Student: The target is bacterial 4a-hydroxytetrahydrobiopterin dehydratase: MEPWQETKNGLVKVFKLRNFLKAIDFVNDVAKIAEAQKHHPDILLHSYNQVKITSITHEEGEITCKDYDLAKEIDLLLQK

The starting antibody Fv is: VH: EVKLLESGPGLVQPSQTLSLTCTVSGFDISRKYMSWVRQPPGKGLEWIAAIDKSGTTYYNSALKSRLSINRDTSKSQVFLKMNSLQTEDTAIYFCTRGADSTSLSYWGPGTMVTVSS VL: DIQMTQSPPSLSASLGDKVTITCQASQDIKSFLAWYQQKPGKAPRQLIRYATFLRLGTPSRFSGSGSGRDFSFSISNVASEDIASYYCLQGYDLFTFGAGTKLEIK

Predicted complex (target, then binder):
């Protein structure tokens, strides 16, 4: 259970899902959050069941409160 | 590389007007929130003024009547003017930058201003 | 105006201790709170923003928590390089710093 990391390329977290189909479901859930907030991360599904989310505010060239809001909502997807 | 550098007069007399300049490089000041923060010797940090991306200015309410913040985006400079200086205005003055209005992420090294007869 | 009450004003710790600093806002500021470290003669360095997110280069022994009105900042395994003053900053409505906490190593 790893916290979000600030990097030169944005706010980053890798999520490991149970299997490939669950990773796809997670990607679709992230997409719904992104559309609702009108703020979209980079999403990379790799290594079968791993989803790397990278969020940065491109118009500002850095991490802003939009990225933190997105990150908090994404973390809630896995709290049950 | 983001850099901020303050410059000012060092020593000024009471009742005079302080003029400070922050010269920046590595970013476009028209796209960022720029602020001034001061710190009297041995005391805490006090935010005093900001200018947002649209050029709208904001001031610490206790100091608002004496302050003016401006910028020259073509020269990558932000200015602070403070009228009617008093000895209590002696402080290190820092220029800072944020990506939005919620935090102060990049700081210059500060410039010392001493208000003394 | 939003007031920030920071406690304690000073702390004395031994190497390896865990220390905690708190800030309380006079109103709900959601998560718009940052934590700064300032070493003598230096500009402040932002360690944490948006209450809990460590800035790039902030060691993992630093942490922040809280939302609304009550916020905490902790250093686990305090090291000699942690000798500094620490400040919270609300960024919900303009900016207000807490009064600061001076950390000393005994």
């Amino acid at each position: 259970m790893e916290p979000w990391q600030e990097t030169k390329n944005g706010l980053v977290k890798v999520f490991k899902l149970r299997n490939f189909l669950k990773a796809i479901d997670f990607v679709n859930d992230v997409a719904k959050i992104a559309e609702a907030q009108k703020h979209h991360p980079d999403i990379l599904l790799h290594s079968y069941n791993q989803v790397k989310i990278t969020s940065i505010t491109h118009e500002e060239g850095e991490i802003t409160c939009k990225d933190y809001d997105l990150a908090k909502e994404i973390d809630l997807l896995l709290q049950k | 590389e983001v850099k901020l550098l303050e410059s000012g007069p060092g020593l000024v007399q009471p009742s005079q007007t302080l003029s400070l300049t922050c010269t920046v490089s590595g970013f476009d000041i028209s796209r960022k929130y720029m602020s001034w923060v001061r710190q009297p010797p041995g005391k805490g940090l006090e935010w005093i003024a900001a200018i947002d991306k649209s050029g709208t200015t904001y001031y610490n309410s206790a100091l608002k009547s004496r302050l003016s913040i401006n910028r020259d985006t073509s020269k990558s400079q932000v200015f602070l003017k403070m009228n009617s200086l008093q000895t209590e205005d002696t402080a290190i003055y820092f220029c800072t930058r944020g990506a939005d209005s919620t935090s102060l992420s990049y700081w210059g090294p500060g410039t010392m201003v001493t208000v003394s007869s | 105006d939003i007031q920030m009450t920071q406690s304690p004003p000073s702390l004395s710790a031994s190497l390896g201790d865990k220390v905690t600093i708190t800030c309380q806002a006079s109103q709900d500021i959601k998560s718009f709170l940052a934590w700064y470290q300032q070493k003598p003669g230096k500009a402040p360095r932002q360690l944490i923003r948006y209450a809990t997110f460590l800035r790039l280069g902030t060691p993992s022994r630093f942490s922040g928590s809280g939302s609304g009105r009550d916020f905490s900042f902790s250093i686990s395994n305090v090291a000699s390089e942690d000798i500094a003053s620490y400040y919270c900053l609300q960024g919900y409505d303009l900016f207000t710093f807490g009064a600061g906490t001076k950390l000393e190593i005994k």

Tutor: Every structure and binding outcome here comes from computational prediction rather than measurement.

Student: Numbering each chain sequentially, how does the mutant VH p.Tyr106Arg / VL p.Arg49Tyr compare with the starting design?

Tutor: It is predicted to bind worse. VL Arg49, a framework residue, originally forms a salt bridge with target Glu6, and packs against and hydrogen-bonds to target Tyr68 and Ile63, the latter through its backbone. VH Tyr106, in CDR-H3, only grazes target Glu62. The mutant has no reliable pose, so neither change can be singled out.

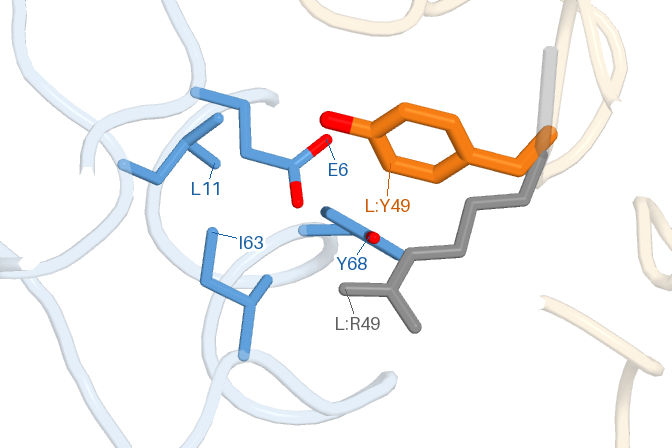
VL p.Arg49Tyr near target Glu6, Leu11, Ile63 and Tyr68, with the old side chain gray, the new one orange and target residues blue. In every panel, a dashed line is a polar contact in that particular model; the text counts only contacts that most of the models share.

Student: Does VH p.Ile29Val / VL p.Leu54Ala / VL p.Arg55Ser leave binding intact?

Tutor: No, predicted binding is impaired, and the placement is uncertain. VH Ile29 in CDR-H1 has no stable target contact. In CDR-L2, VL Leu54 brushes target Glu6, while VL Arg55 pairs with its charge. Losing that salt bridge is a plausible but unisolated cause.

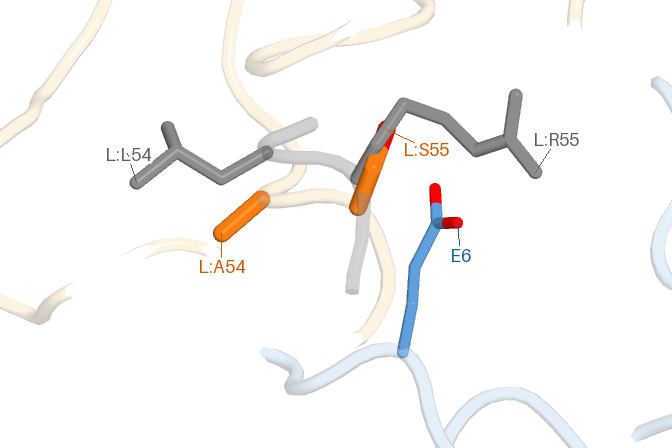
VL p.Leu54Ala / VL p.Arg55Ser near target Glu6.

Student: Does VL p.Arg49Val impair binding?

Tutor: No, it greatly improves predicted binding and becomes the running best. Valine gives up arginine's polar bonds but still packs against target Tyr68. VL Leu56 trades its contact with target Thr7 for a backbone hydrogen bond to target Glu6, and VL Tyr50 gains packing on target Asp69. A compact nonpolar side chain may let the neighboring CDR-L2 settle better.

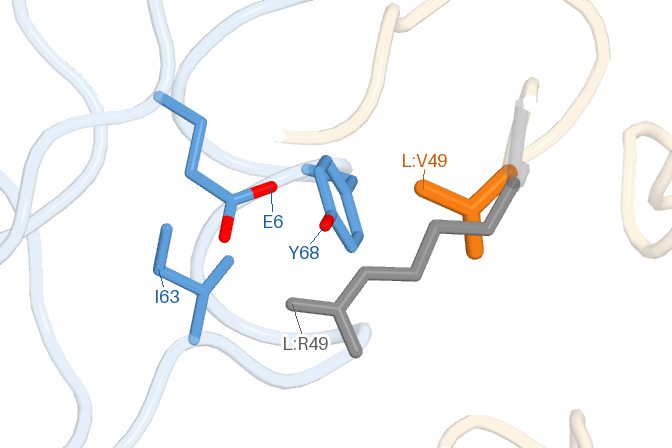
VL p.Arg49Val near target Glu6, Ile63 and Tyr68.

Student: How does VL p.Phe32Tyr / VL p.Val49Arg compare with the running best?

Tutor: It is expected to bind worse. In CDR-L1, VL Tyr32 only skims target Cys65 and Asp69, adding little to phenylalanine's faint touch on Cys65. VL Arg49 regains the backbone bond to target Ile63, but VL Leu56 loses its bond to target Glu6, and VL Phe53 and Arg55 lose some packing. That fits a preference for valine, although two changes are involved.

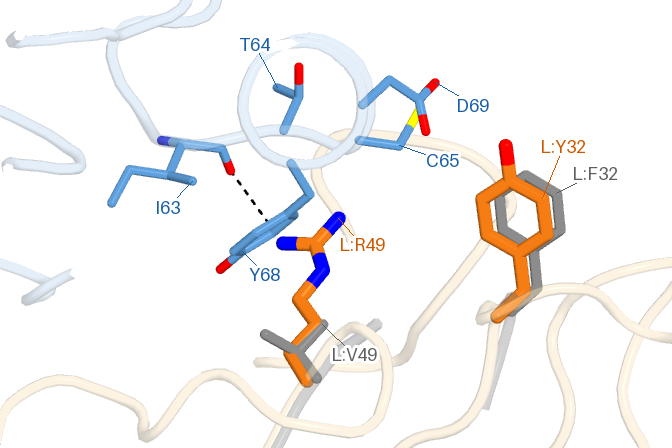
VL p.Phe32Tyr / VL p.Val49Arg near target Ile63, Thr64, Cys65, Tyr68 and Asp69.

Student: Does binding survive VH p.Lys32Leu?

Tutor: Predicted binding is severely impaired, with no dependable pose. This CDR-H1 lysine hydrogen-bonds to the backbone of target Glu60 and forms a salt bridge with target Glu62. Leucine's side chain can do neither, which probably explains the loss.

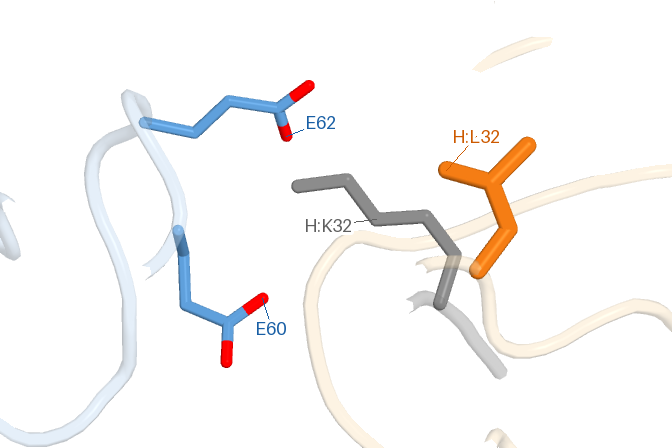
VH p.Lys32Leu near target Glu60 and Glu62.

Student: Does VL p.Phe32Trp weaken binding?

Tutor: Yes, modelled binding is weaker. The larger ring packs against target Cys65, and VH Arg31 gains a salt bridge with target Glu60, but VL Ser31 loses its hydrogen bond to target Lys72. The contacts alone do not explain why the balance is unfavorable.

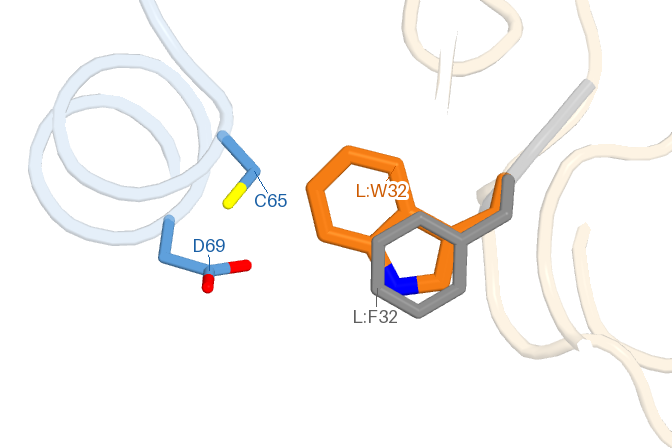
VL p.Phe32Trp near target Cys65 and Asp69.

Student: Following VH p.Tyr106Pro / VL p.Tyr50Phe, how does the binder compare?

Tutor: It is predicted to bind worse than the running best. In CDR-L2, VL Phe50 keeps tyrosine's packing on target Tyr68, Asp69 and Lys72, but lacks the hydroxyl to bond with Asp69. VH Pro106 has no lasting target contact, and VH Asp100 stops packing on target Cys65. Either change could be responsible.

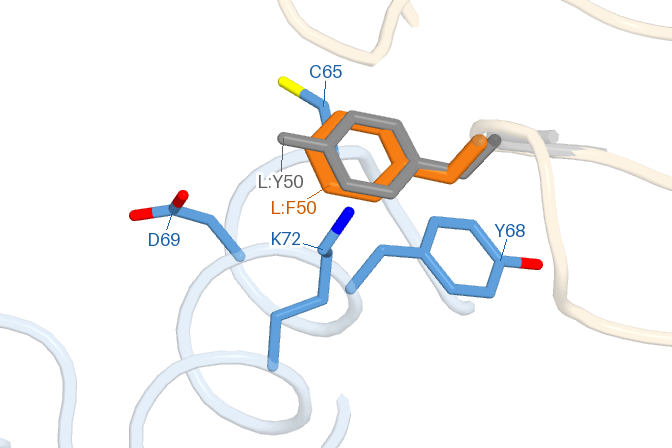
VL p.Tyr50Phe near target Cys65, Tyr68, Asp69 and Lys72.

Student: Does VH p.Lys32Glu leave binding intact?

Tutor: No, computed binding is far worse, and no trustworthy pose emerges. Lysine's bonds to target Glu60 and Glu62 give way to a negative charge that would likely repel both. Together with the leucine mutant, this suggests that the position needs a positive charge.

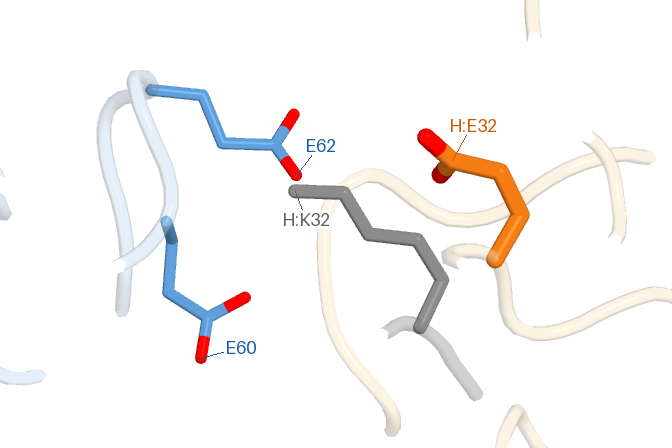
VH p.Lys32Glu near target Glu60 and Glu62.

Student: Does VL p.Phe53Gln impair binding?

Tutor: Yes, predicted binding is impaired. This CDR-L2 phenylalanine lies against target Trp4, Leu11, Tyr68, Ala71 and Lys72. Glutamine reaches only Tyr68, and VL Ser31 loses its bond to target Lys72. The largely nonpolar patch seems to need a broad hydrophobic side chain.

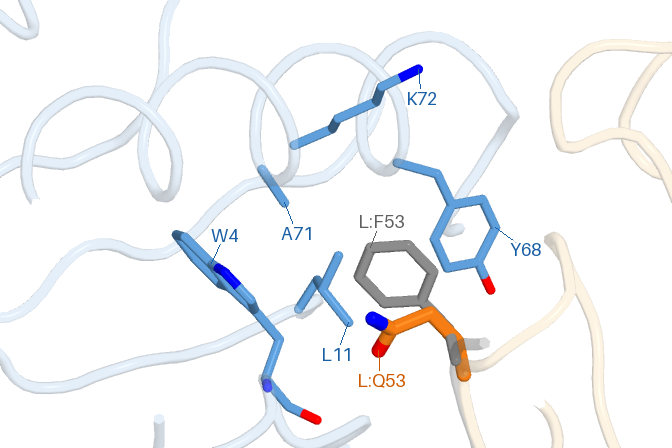
VL p.Phe53Gln near target Trp4, Leu11, Tyr68, Ala71 and Lys72.

Student: How does VL p.Val49Arg / VL p.Arg55Ser / VL p.Asp93Ser compare with the running best?

Tutor: It is expected to bind far worse, and its position on the target is unresolved. The mutant undoes the favorable valine beside target Tyr68 and removes the VL Arg55 salt bridge to target Glu6. VL Asp93, in CDR-L3, has no consistent target contact, making it the least obvious suspect.

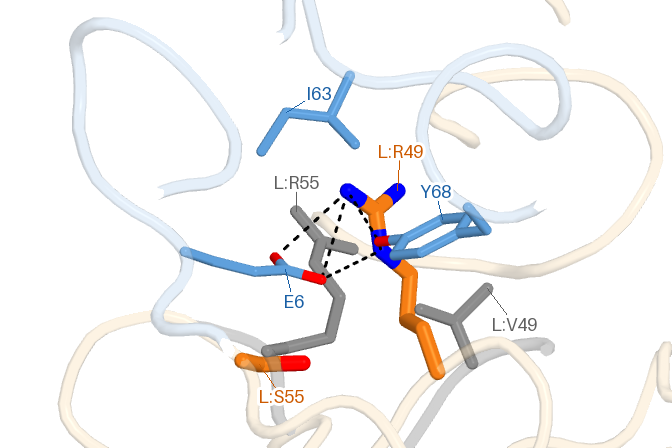
VL p.Val49Arg / VL p.Arg55Ser near target Glu6, Ile63 and Tyr68.

Student: Is binding preserved with VH p.Arg31Tyr / VH p.Asp100Leu / VL p.Leu56Ile?

Tutor: No, predicted binding drops sharply, leaving no credible pose. In the running best, VH Arg31 in CDR-H1 bonds to the backbone of target Glu59, and VH Asp100 in CDR-H3 to that of target Cys65. VL Leu56 in CDR-L2 packs against and bonds to target Glu6. Three contact sites change together, so the blame cannot be divided.

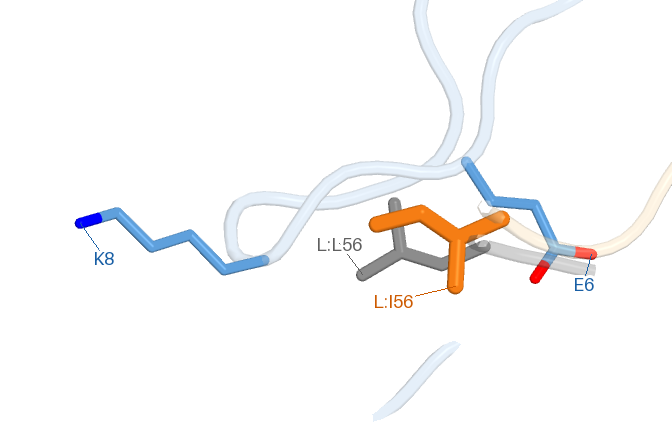
VL p.Leu56Ile near target Glu6 and Lys8.

Student: Does VL p.Tyr50Ile harm binding?

Tutor: Yes, modelled binding is poorer. Isoleucine keeps the packing on target Tyr68, but loses contact with target Lys72 and Asp69, including the Asp69 hydrogen bond. In this design, nothing appears to compensate.

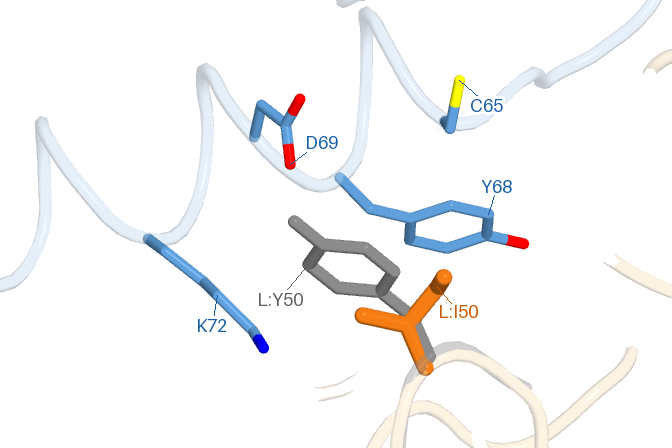
VL p.Tyr50Ile near target Cys65, Tyr68, Asp69 and Lys72.

Student: Following VH p.Arg97Lys / VL p.Phe32Arg, how does the binder compare?

Tutor: It is predicted to bind far better and becomes the running best. In CDR-H3, VH Lys97 preserves arginine's salt bridge with target Glu62. VL Arg32 forms a new one with target Asp69, which none of the aromatic residues there could offer. VH Arg31 also pairs with target Glu60, and VL Tyr50 gains packing on target Cys65. The Asp69 bridge is a likely contributor, but neither change is tested alone.

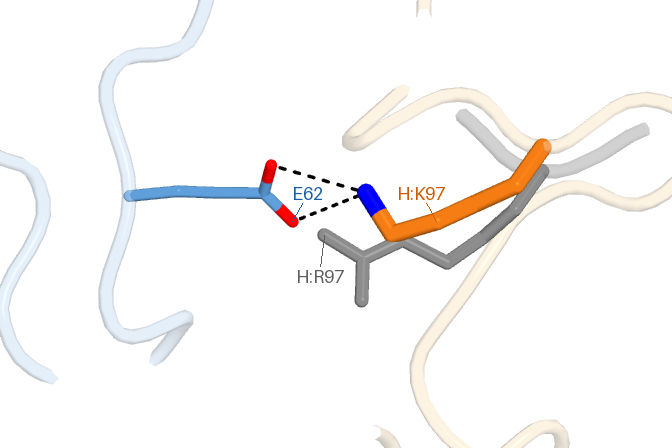
VH p.Arg97Lys near target Glu62.

Student: Does VL p.Arg55His leave binding intact?

Tutor: No, computed binding is much weaker. Arginine's packing and salt bridge with target Glu6 are reduced to a hydrogen bond, and VH Arg31 loses its bridge to target Glu60. Histidine is shorter and mostly neutral, so reach and charge probably matter here.

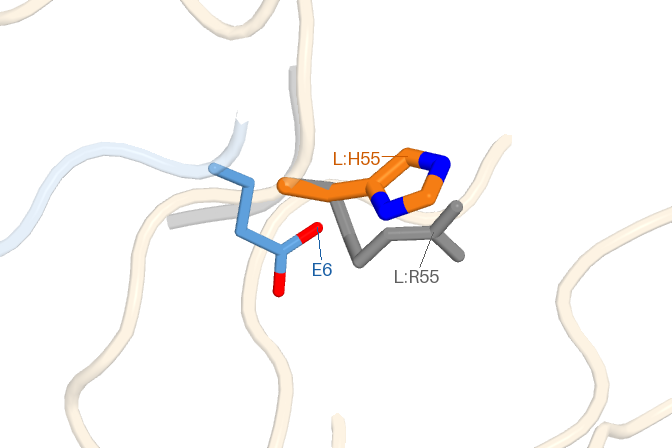
VL p.Arg55His near target Glu6.

Student: Does VH p.Asp100Phe impair binding?

Tutor: Yes, predicted binding is badly impaired. Aspartate packs against target Cys65 and hydrogen-bonds to its backbone, whereas phenylalanine finds no stable target contact. The bridge from VH Arg31 to target Glu60 also disappears. A small hydrogen-bond acceptor apparently suits this spot near the start of a target helix.

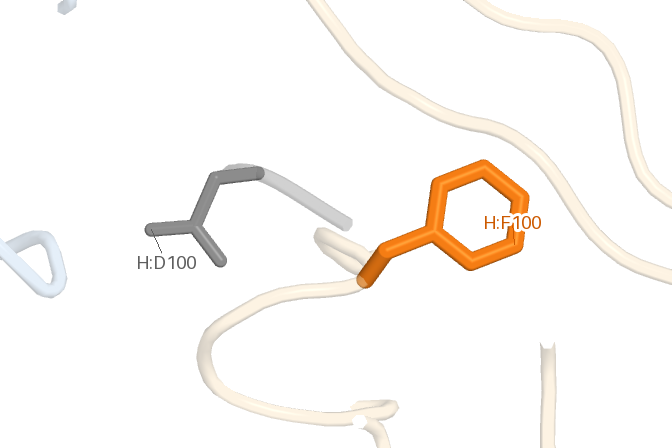
VH p.Asp100Phe, with the old binder laid onto the new pose and no target residue close enough to draw.

Student: How does VH p.Lys97Arg / VH p.Ala99Pro / VL p.Tyr50Gly compare with the running best?

Tutor: It is expected to bind better and becomes the running best. VH Arg97 keeps the bridge to target Glu62. In CDR-H3, VH Pro99 extends alanine's packing on target Glu62 to Thr64. VL Gly50 gives up all of tyrosine's side-chain contacts but bonds to target Lys72 through its backbone, while VL Arg55 loses some packing on target Glu6. With VL Arg32 now engaging target Asp69, the tyrosine may be dispensable, though no single change can take the credit.

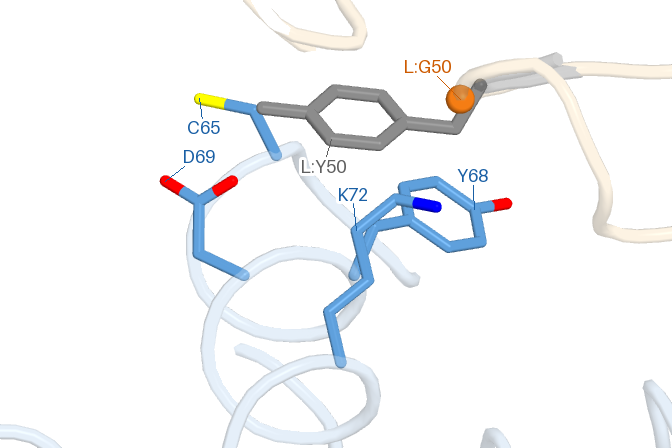
VL p.Tyr50Gly near target Cys65, Tyr68, Asp69 and Lys72.

Student: Does VL p.Phe53Pro leave binding intact?

Tutor: No, predicted binding is far worse. Like glutamine, proline keeps only target Tyr68 from the patch that phenylalanine covers. VL Arg55 regains packing on target Glu6, but VL Ser31 and Gly50 both lose contact with target Lys72. Proline probably leaves the patch uncovered and may also distort the loop.

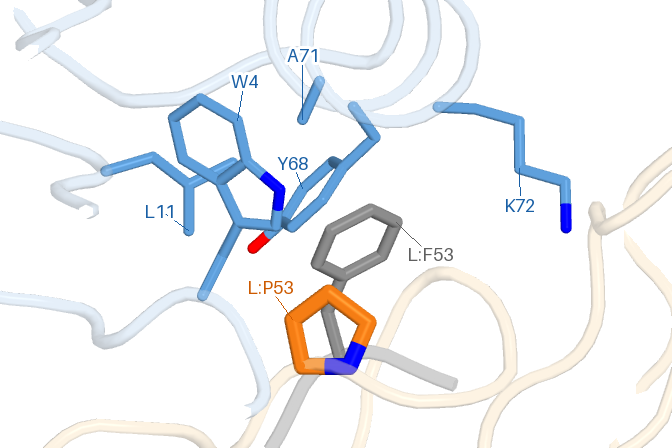
VL p.Phe53Pro near target Trp4, Leu11, Tyr68, Ala71 and Lys72.

Student: Which design is best overall?

Tutor: The one carrying VH p.Ala99Pro / VL p.Phe32Arg / VL p.Arg49Val / VL p.Tyr50Gly. It is predicted to bind far better than the start, with a confidently modelled interface: VH: EVKLLESGPGLVQPSQTLSLTCTVSGFDISRKYMSWVRQPPGKGLEWIAAIDKSGTTYYNSALKSRLSINRDTSKSQVFLKMNSLQTEDTAIYFCTRGPDSTSLSYWGPGTMVTVSS VL: DIQMTQSPPSLSASLGDKVTITCQASQDIKSRLAWYQQKPGKAPRQLIVGATFLRLGTPSRFSGSGSGRDFSFSISNVASEDIASYYCLQGYDLFTFGAGTKLEIK

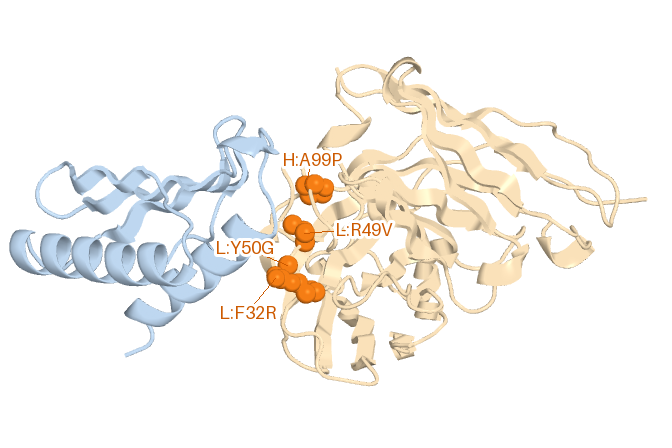
The final complex, with the target pale blue, the binder pale orange and side chains that differ from the start as orange spheres.

Student: What does this target want from a binder?

Tutor: The predictions favor positive side chains facing its acidic residues: VH Arg31 and Lys53 at target Glu60, VH Lys32 and arginine or lysine at VH 97 at target Glu62, VL Arg55 at target Glu6, and VL Arg32 at target Asp69. Single changes support VH Lys32 and VL Arg55 most directly.

They also favor VL Phe53 across the patch around target Trp4, Leu11 and Tyr68, a compact valine at VL 49, and VH Asp100 bonding to the backbone of target Cys65. VH Pro99 and VL Gly50 are supported only in combination.

They argue against neutralizing or reversing the charge at VH 32, neutralizing VL 55, replacing the ring at VL 53 with glutamine or proline, and putting bulky side chains at VL 49 or VH 100.